# Reading a minibinder's interface with shikimate kinase

The starting design is a 67-residue minibinder that lays two helices against its target, shikimate kinase from Brumimicrobium. Nothing here has been tested at the bench: the structures and all effects on binding are computed predictions.

Target sequence: MQNNRIFLIGFMGVGKTSIGKRLANKLNIPFVDLDQEIEKKFKISINEFFSKYGELSFRKEETKMLLDTIHEFQNAIISVGGGLPCFNQNMKTMNNNGVTCYLHRPPKELFHRLVNSKSERPLLKDLNDDQLLEFIENKVEEREAFYNQAKIVFNRDEQELDSMIKVLKPLI

Starting design: SMTLPERIEQAGFEAIDAREREAYELRQIVRALPPGAGALRRALEARIESLRGQVDELEDAVDEFNQ

On the binder's first helix, Phe13, Ile16, Asp17 and Glu20 gather around target Arg22, while binder Arg27 reaches the target's acidic Asp157 and Glu160. On the second helix, Asp56, Glu59 and Asp60 all form salt bridges with target Arg113. Each step makes one mutation in the template, meaning the best design so far, and is judged against it.

## Step 1. Asparagine 66 to glutamine

Binder Asn66, near the end of the second helix, only grazes target Lys21. Is the glutamine variant predicted to bind more or less avidly than the template?

About equally avidly, so the template stays. The longer amide rests against Lys21 and hydrogen-bonds to it, and binder Phe13 gains contact with target Ser18. A hydrogen bond this peripheral may be worth little more than one to water.

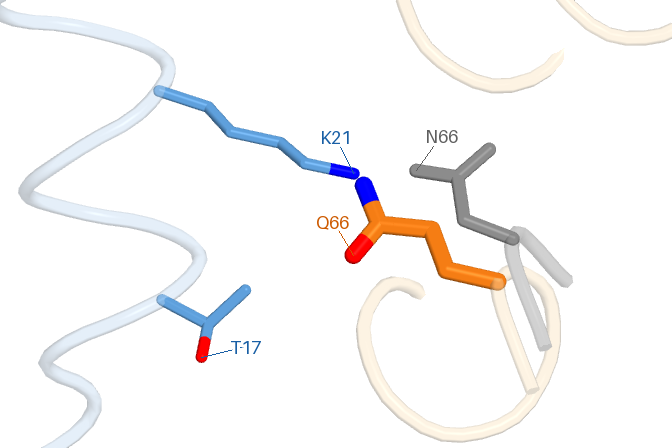
Asparagine 66 to glutamine, with the old side chain in gray, the new one in orange, and target Thr17 and Lys21 in blue. In every panel, a dashed line is a polar contact in that particular model; the text goes by what most predictions agree on, which may be fewer bonds.

## Step 2. Aspartate 60 to glutamine

Binder Asp60, on the second helix, forms a salt bridge with target Arg113. How should the glutamine variant rank against the template?

Level with it in predicted binding, and the aspartate stays. Gln60 trades the salt bridge for a hydrogen bond to the Arg113 backbone, while binder Glu59 stops packing against target Ser18. The charge here seems dispensable, perhaps because two other binder carboxylates still engage Arg113.

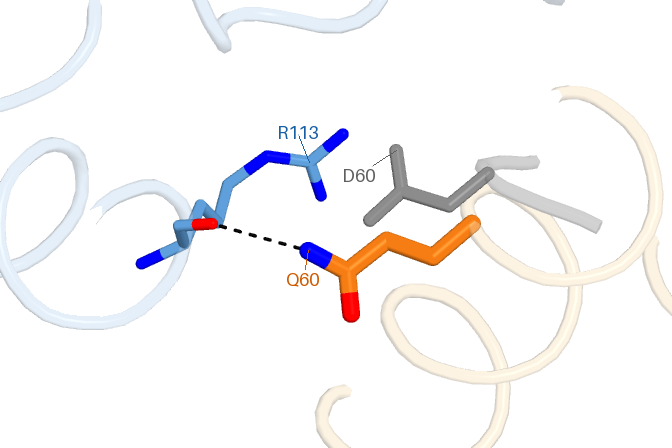
Aspartate 60 to glutamine, beside target Arg113.

## Step 3. Aspartate 56 to glutamine

From the second helix, binder Asp56 makes salt bridges to target Arg105, Arg113 and Arg156. What is the expected outcome of a glutamine here?

Probably much diminished binding, and the mutation is dropped. The variant cannot be placed on the target with confidence, so its contacts are unknown. A neutral amide presumably cannot offset the clustered positive charges as a carboxylate does.

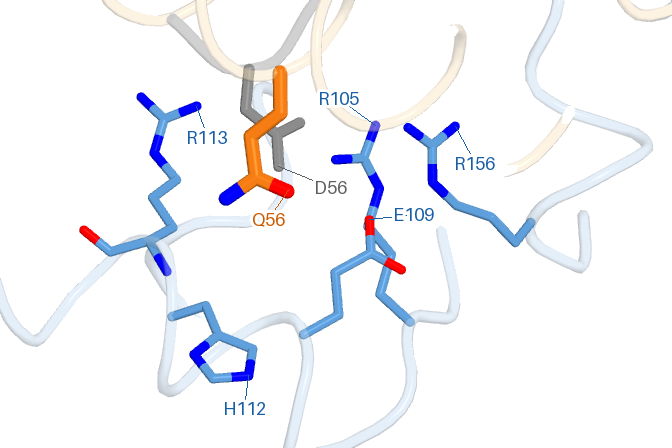
Aspartate 56 to glutamine, among target residues including Arg105, Arg113 and Arg156.

## Step 4. Glutamate 9 to tyrosine

Binder Glu9, early in the first helix, forms a salt bridge with target Lys21. Does tyrosine make a better or a worse binder?

Neither: predicted binding stays comparable, and the template stands. Tyr9 hydrogen-bonds to Lys21, plausibly replacing one polar contact with another. Elsewhere, binder Glu59 gains a hydrogen bond to target Ser18, and binder Asp56 loses its bridge to target Arg156.

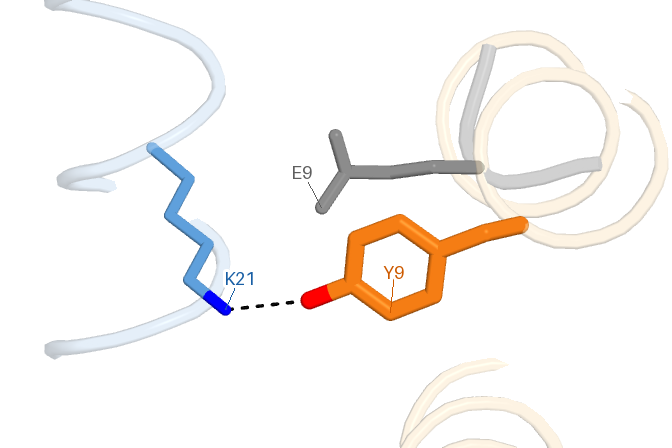
Glutamate 9 to tyrosine, next to target Lys21.

## Step 5. Glutamate 59 to arginine

Binder Glu59, on the second helix, lies against target Ser18 and pairs with target Arg113. Should the arginine variant bind more or less avidly?

Far less avidly, by prediction, so it is set aside. No reliable binding arrangement emerges. Reversing the charge likely turns attraction to Arg113 into repulsion, in a region already rich in arginines.

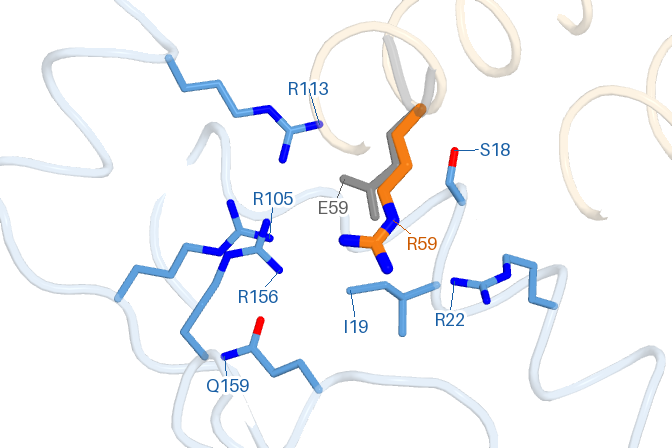
Glutamate 59 to arginine, laid onto the earlier design's pose, with target residues including Ser18, Arg22 and Arg113.

## Step 6. Aspartate 56 to serine

Binder Asp56 still bridges target Arg105, Arg113 and Arg156. Where does a variant with the small, neutral serine rank?

Below the template in modelled binding, and it is not kept. Ser56 gives up those bridges and hydrogen-bonds to target Glu109. Binder Glu59 picks up target Arg105, and binder Asp63 bonds to the backbone of target Ser18. These adjustments may explain why losing the charge costs less than it does with glutamine.

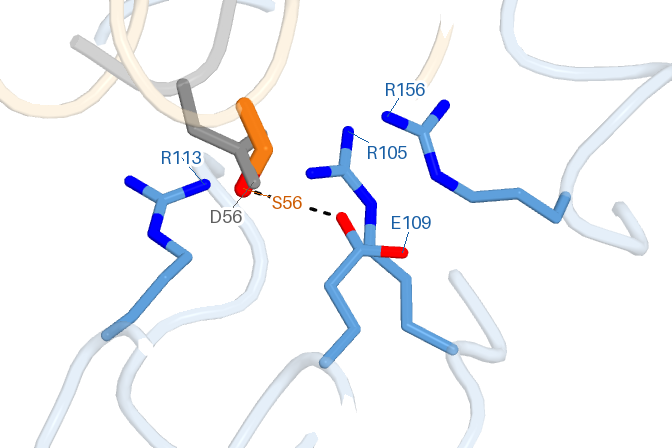
Aspartate 56 to serine, with target Arg105, Glu109, Arg113 and Arg156.

## Step 7. Arginine 52 to alanine

Binder Arg52, on the second helix, pairs with target Asp157 but also presses against the like-charged target Arg156. What is expected from trimming it to alanine?

Probably unchanged binding, which leaves the template as it is. Ala52 makes only a backbone hydrogen bond with Arg156. The mutation removes an attraction and a repulsion together, and the two may roughly cancel.

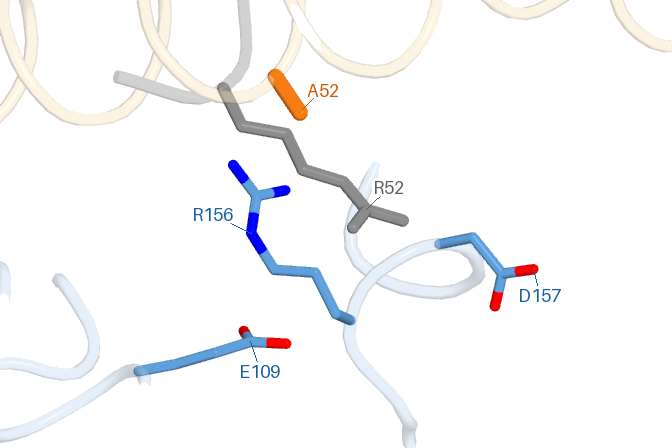
Arginine 52 to alanine, near target Glu109, Arg156 and Asp157.

## Step 8. Glutamate 9 to glutamine

Binder Glu9 pairs with target Lys21. Does glutamine, similar in shape but uncharged, make the binder better or worse?

Better, as computed, and this variant becomes the template. Gln9 hardly reaches Lys21. Binder Glu59 gains a hydrogen bond to target Ser18, while binder Glu20 loses its packing with target Glu160 and binder Asp56 its bridge to target Arg156. The contacts do not explain the gain, since the Ser18 bond also appears with tyrosine 9.

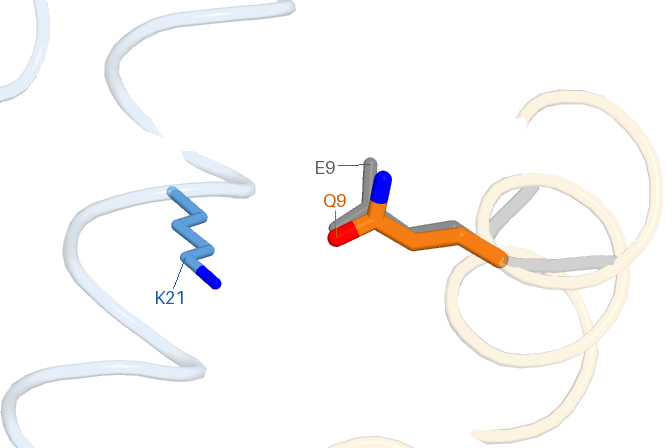
Glutamate 9 to glutamine, beside target Lys21.

## Step 9. Glutamate 59 to lysine

Binder Glu59 now hydrogen-bonds to target Ser18 and keeps its bridge to target Arg113. Is binding more or less avid with lysine?

It is predicted to be far less avid, and glutamate stays. As with arginine, the variant finds no trustworthy placement. Similar results from both positive residues point to charge as the likely cause.

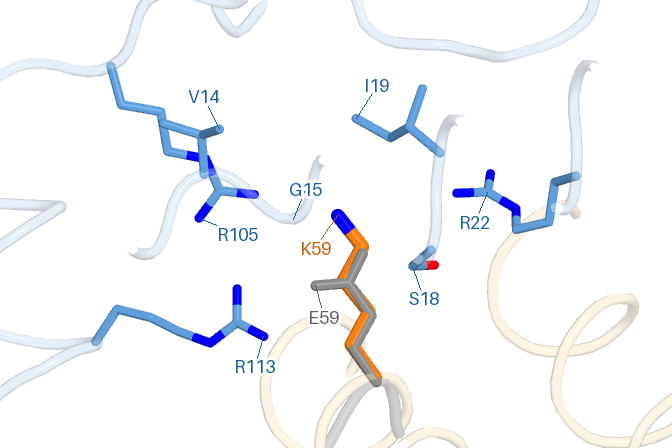
Glutamate 59 to lysine, laid onto the earlier design's pose, with target residues including Ser18, Arg22, Arg105 and Arg113.

## Step 10. Aspartate 60 to tryptophan

Binder Asp60 pairs with target Arg113. How does a tryptophan variant rank against the template?

Far below it in predicted binding, so it is discarded. Trp60 leans on target Ser117 instead. The first helix's contacts shift too: binder Tyr24 leaves target Glu160 and Ser163, binder Arg31 leaves target Asp157, and binder Glu20 and Arg27 engage Glu160. Since neutral glutamine is tolerated here, the large, mostly nonpolar ring is a likelier culprit than the lost charge alone.

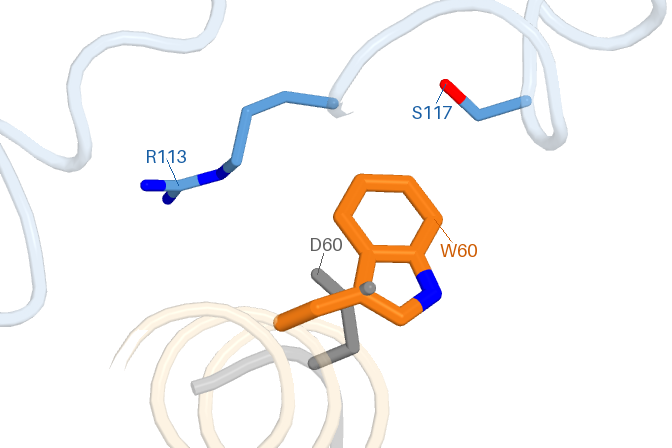
Aspartate 60 to tryptophan, with target Arg113 and Ser117.

## Step 11. Tyrosine 24 to lysine

In the template, binder Tyr24 on the first helix rests on target Glu160 and Ser163. What outcome should we expect from lysine?

Probably diminished binding, so tyrosine remains. Lys24 loses that packing and sits close to target Lys166, and the bridge from binder Arg31 to target Asp157 is among the other losses. Giving up a flat ring and bringing like charges together could both contribute.

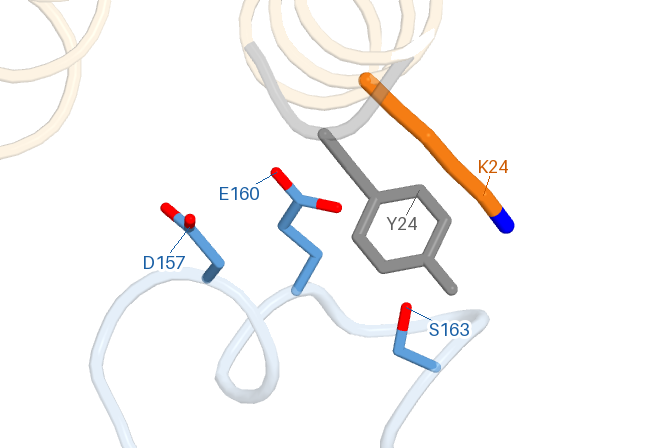
Tyrosine 24 to lysine, near target Asp157, Glu160 and Ser163.

## Step 12. Aspartate 17 to tyrosine

Binder Asp17, on the first helix, forms a salt bridge with target Arg22. Is the binder better or worse with tyrosine?

Neither, according to the prediction, and the template holds. Tyr17 lies against target Leu161 and Asp162 and hydrogen-bonds to the latter, which may repay the lost bridge. Other first-helix contacts shift as in step 10.

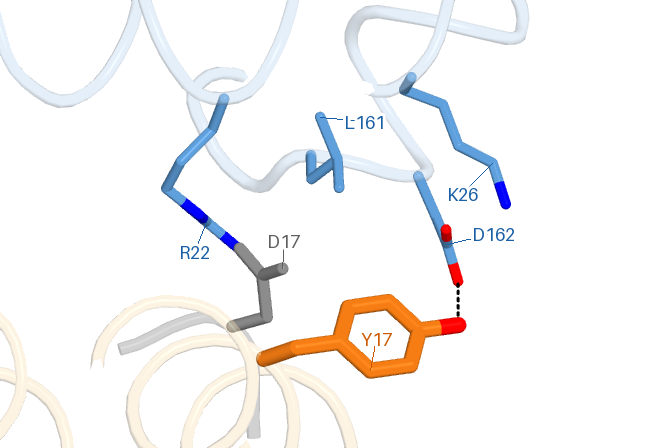
Aspartate 17 to tyrosine, with target Arg22, Lys26, Leu161 and Asp162.

## Step 13. Arginine 21 to histidine

Binder Arg21, on the first helix, forms a salt bridge with target Asp162. Would the histidine variant bind more or less avidly?

Far less avidly in the model, so arginine is retained. His21, shorter and mostly neutral, offers Asp162 only a hydrogen bond. The first-helix shift recurs, but it carries no evident penalty in step 12, so the lost charge pair is the more plausible cause.

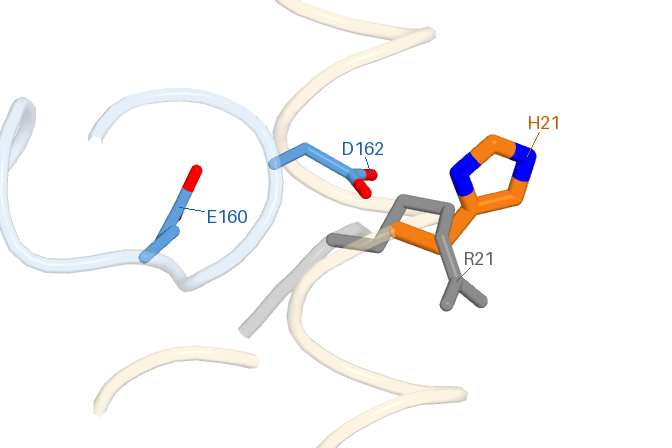
Arginine 21 to histidine, beside target Glu160 and Asp162.

## Step 14. Tyrosine 24 to phenylalanine

Binder Tyr24 lies across target Glu160 and Ser163. Where does phenylalanine, the same ring without its hydroxyl, rank?

Level with the template in computed binding, and it is not adopted. Phe24 touches the same residues. Together with the lysine result, this suggests that the ring does the useful work.

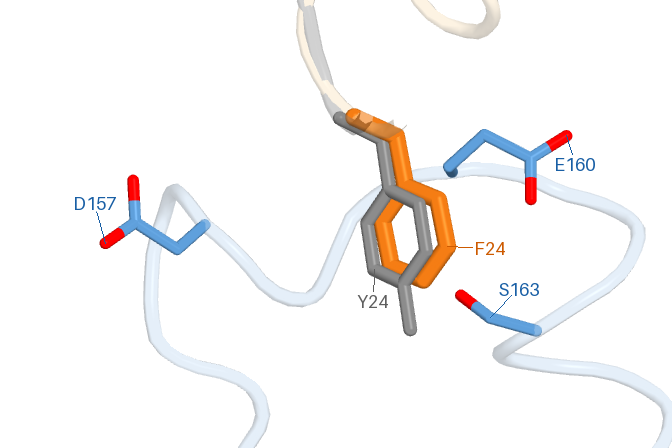
Tyrosine 24 to phenylalanine, with target Asp157, Glu160 and Ser163.

## Step 15. Phenylalanine 13 to aspartate

Binder Phe13, on the first helix, nestles against target Lys21 and Arg22. What is the expected effect of an aspartate beside these positive residues?

Probably weaker binding, and the mutation is left behind. Asp13 touches only Arg22 and forms no salt bridge. Lysine and arginine have long hydrocarbon stems, which a ring likely covers better than a short carboxylate can.

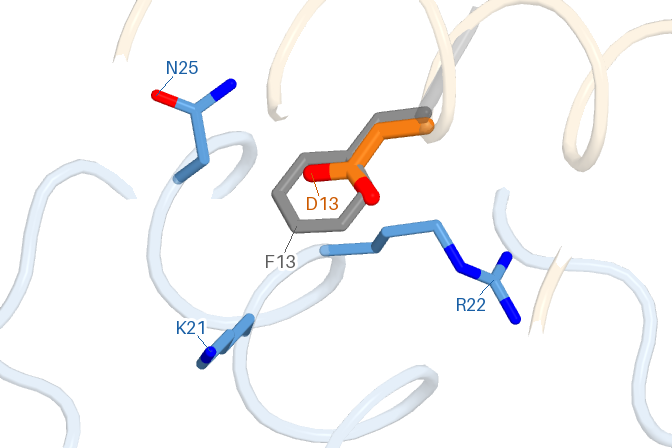
Phenylalanine 13 to aspartate, near target Lys21, Arg22 and Asn25.

## Step 16. Aspartate 56 to glutamate

In this template, binder Asp56 bridges target Arg105 and Arg113. Does the longer glutamate give a better or a worse binder?

Neither: modelled binding is comparable, and aspartate stays. Glu56 still rests against Arg113 but lacks the salt bridges. Given how glutamine and serine fare, a negative charge near the arginines may matter more than exact pairing geometry.

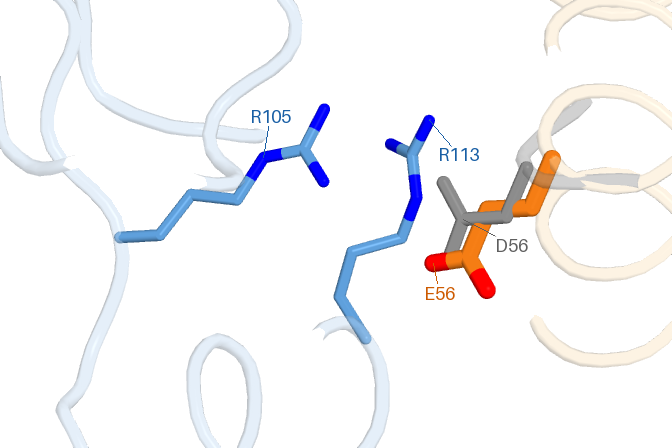
Aspartate 56 to glutamate, with target Arg105 and Arg113.

## Step 17. Arginine 52 to tryptophan

Binder Arg52 pairs with target Asp157 while crowding the positive target Arg156. Does the tryptophan variant bind more or less avidly?

More avidly, by prediction, and it becomes the template. Trp52 packs against both residues, with a hydrogen bond to Asp157 and a backbone hydrogen bond with Arg156. Binder Asp56 regains Arg156 and binder Glu20 regains target Glu160 and Leu161, though binder Arg31 releases Asp157. Tryptophan probably relieves the repulsion, as alanine would, while also supplying a broad contact surface.

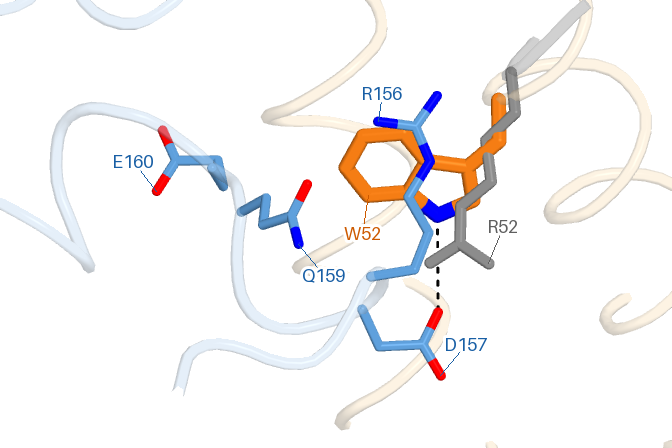
Arginine 52 to tryptophan, with target Arg156, Asp157, Gln159 and Glu160.

## Step 18. Tryptophan 52 to asparagine

Binder Trp52 covers target Arg156 and Asp157. How should the smaller asparagine be ranked?

Below the template in predicted binding, so tryptophan is carried forward. Asn52 keeps the Arg156 contacts but loses Asp157, where binder Arg31 replaces binder Arg27 as the salt-bridge partner. The short amide seems unable to span both target residues.

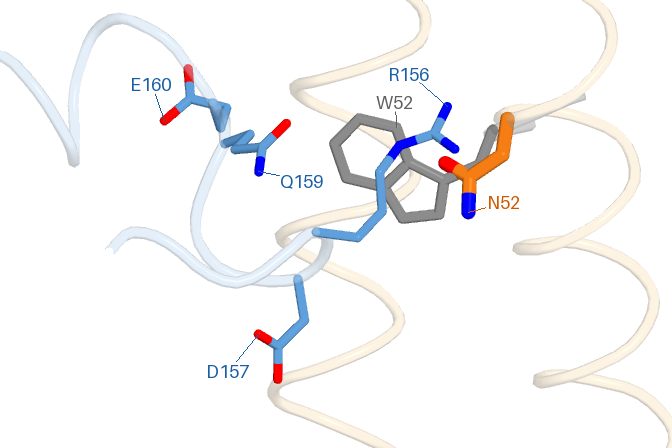
Tryptophan 52 to asparagine, beside target Arg156, Asp157, Gln159 and Glu160.

## Step 19. Glutamate 20 to alanine

Binder Glu20, on the first helix, bridges target Arg22, hydrogen-bonds to the backbone of target Leu161 and lies against target Glu160. What is the expected outcome of alanine?

Probably improved binding, and the mutation is kept. Ala20 retains only the Glu160 contact, while salt bridges form from binder Arg21 to target Asp162 and from binder Glu59 to target Arg22. Removing a carboxylate beside Glu160 may ease repulsion at little cost, since Arg22 finds another partner.

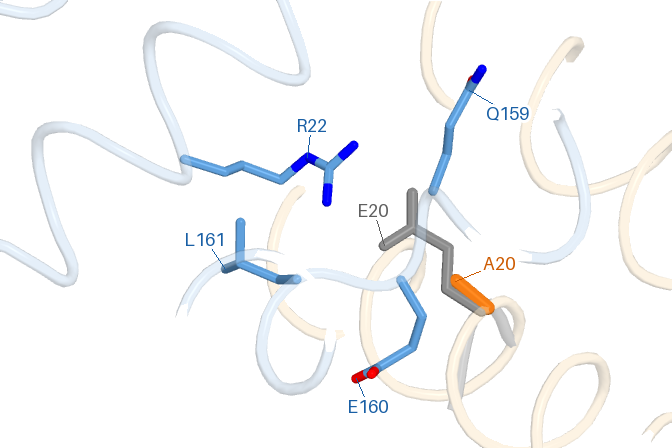
Glutamate 20 to alanine, with target Arg22, Gln159, Glu160 and Leu161.

## What this target wants from a binder

The best design comes from step 19 and combines glutamate 9 to glutamine, arginine 52 to tryptophan and glutamate 20 to alanine. Its predicted binding is far better than the starting design's, and its interface is modelled with confidence.

Final design: SMTLPERIQQAGFEAIDARAREAYELRQIVRALPPGAGALRRALEARIESLWGQVDELEDAVDEFNQ

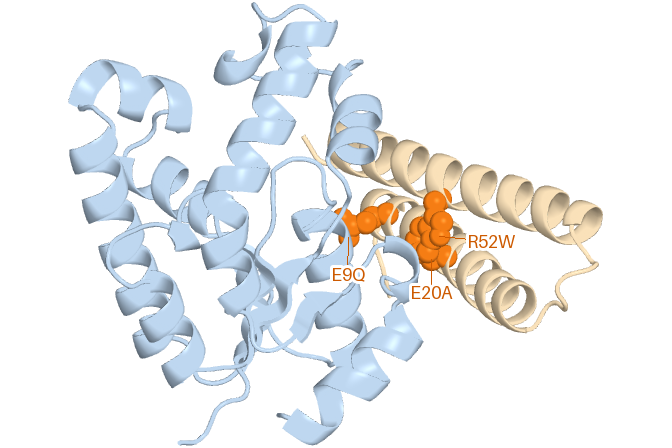
The final complex, with the target in pale blue, the binder in pale orange, and side chains that differ from the start as orange spheres.

On the binder's second helix, the predictions favor negative charge at positions 56 and 59, facing the target's arginines around Arg113. Position 60 accepts aspartate or glutamine. At position 52 they favor tryptophan, which spans target Arg156 and Asp157.

On the first helix, they favor aromatic rings at position 13, over target Lys21 and Arg22, and at position 24, over target Glu160 and Ser163. They also prefer arginine at 21 to pair with target Asp162, a small neutral alanine at 20 and, for unclear reasons, glutamine at 9. Position 17 takes aspartate or tyrosine.

The predictions argue against a positive charge at binder position 59, a neutral residue at 56, tryptophan at 60, histidine at 21, and replacing the rings at 13, 24 or 52 with charged or small polar side chains.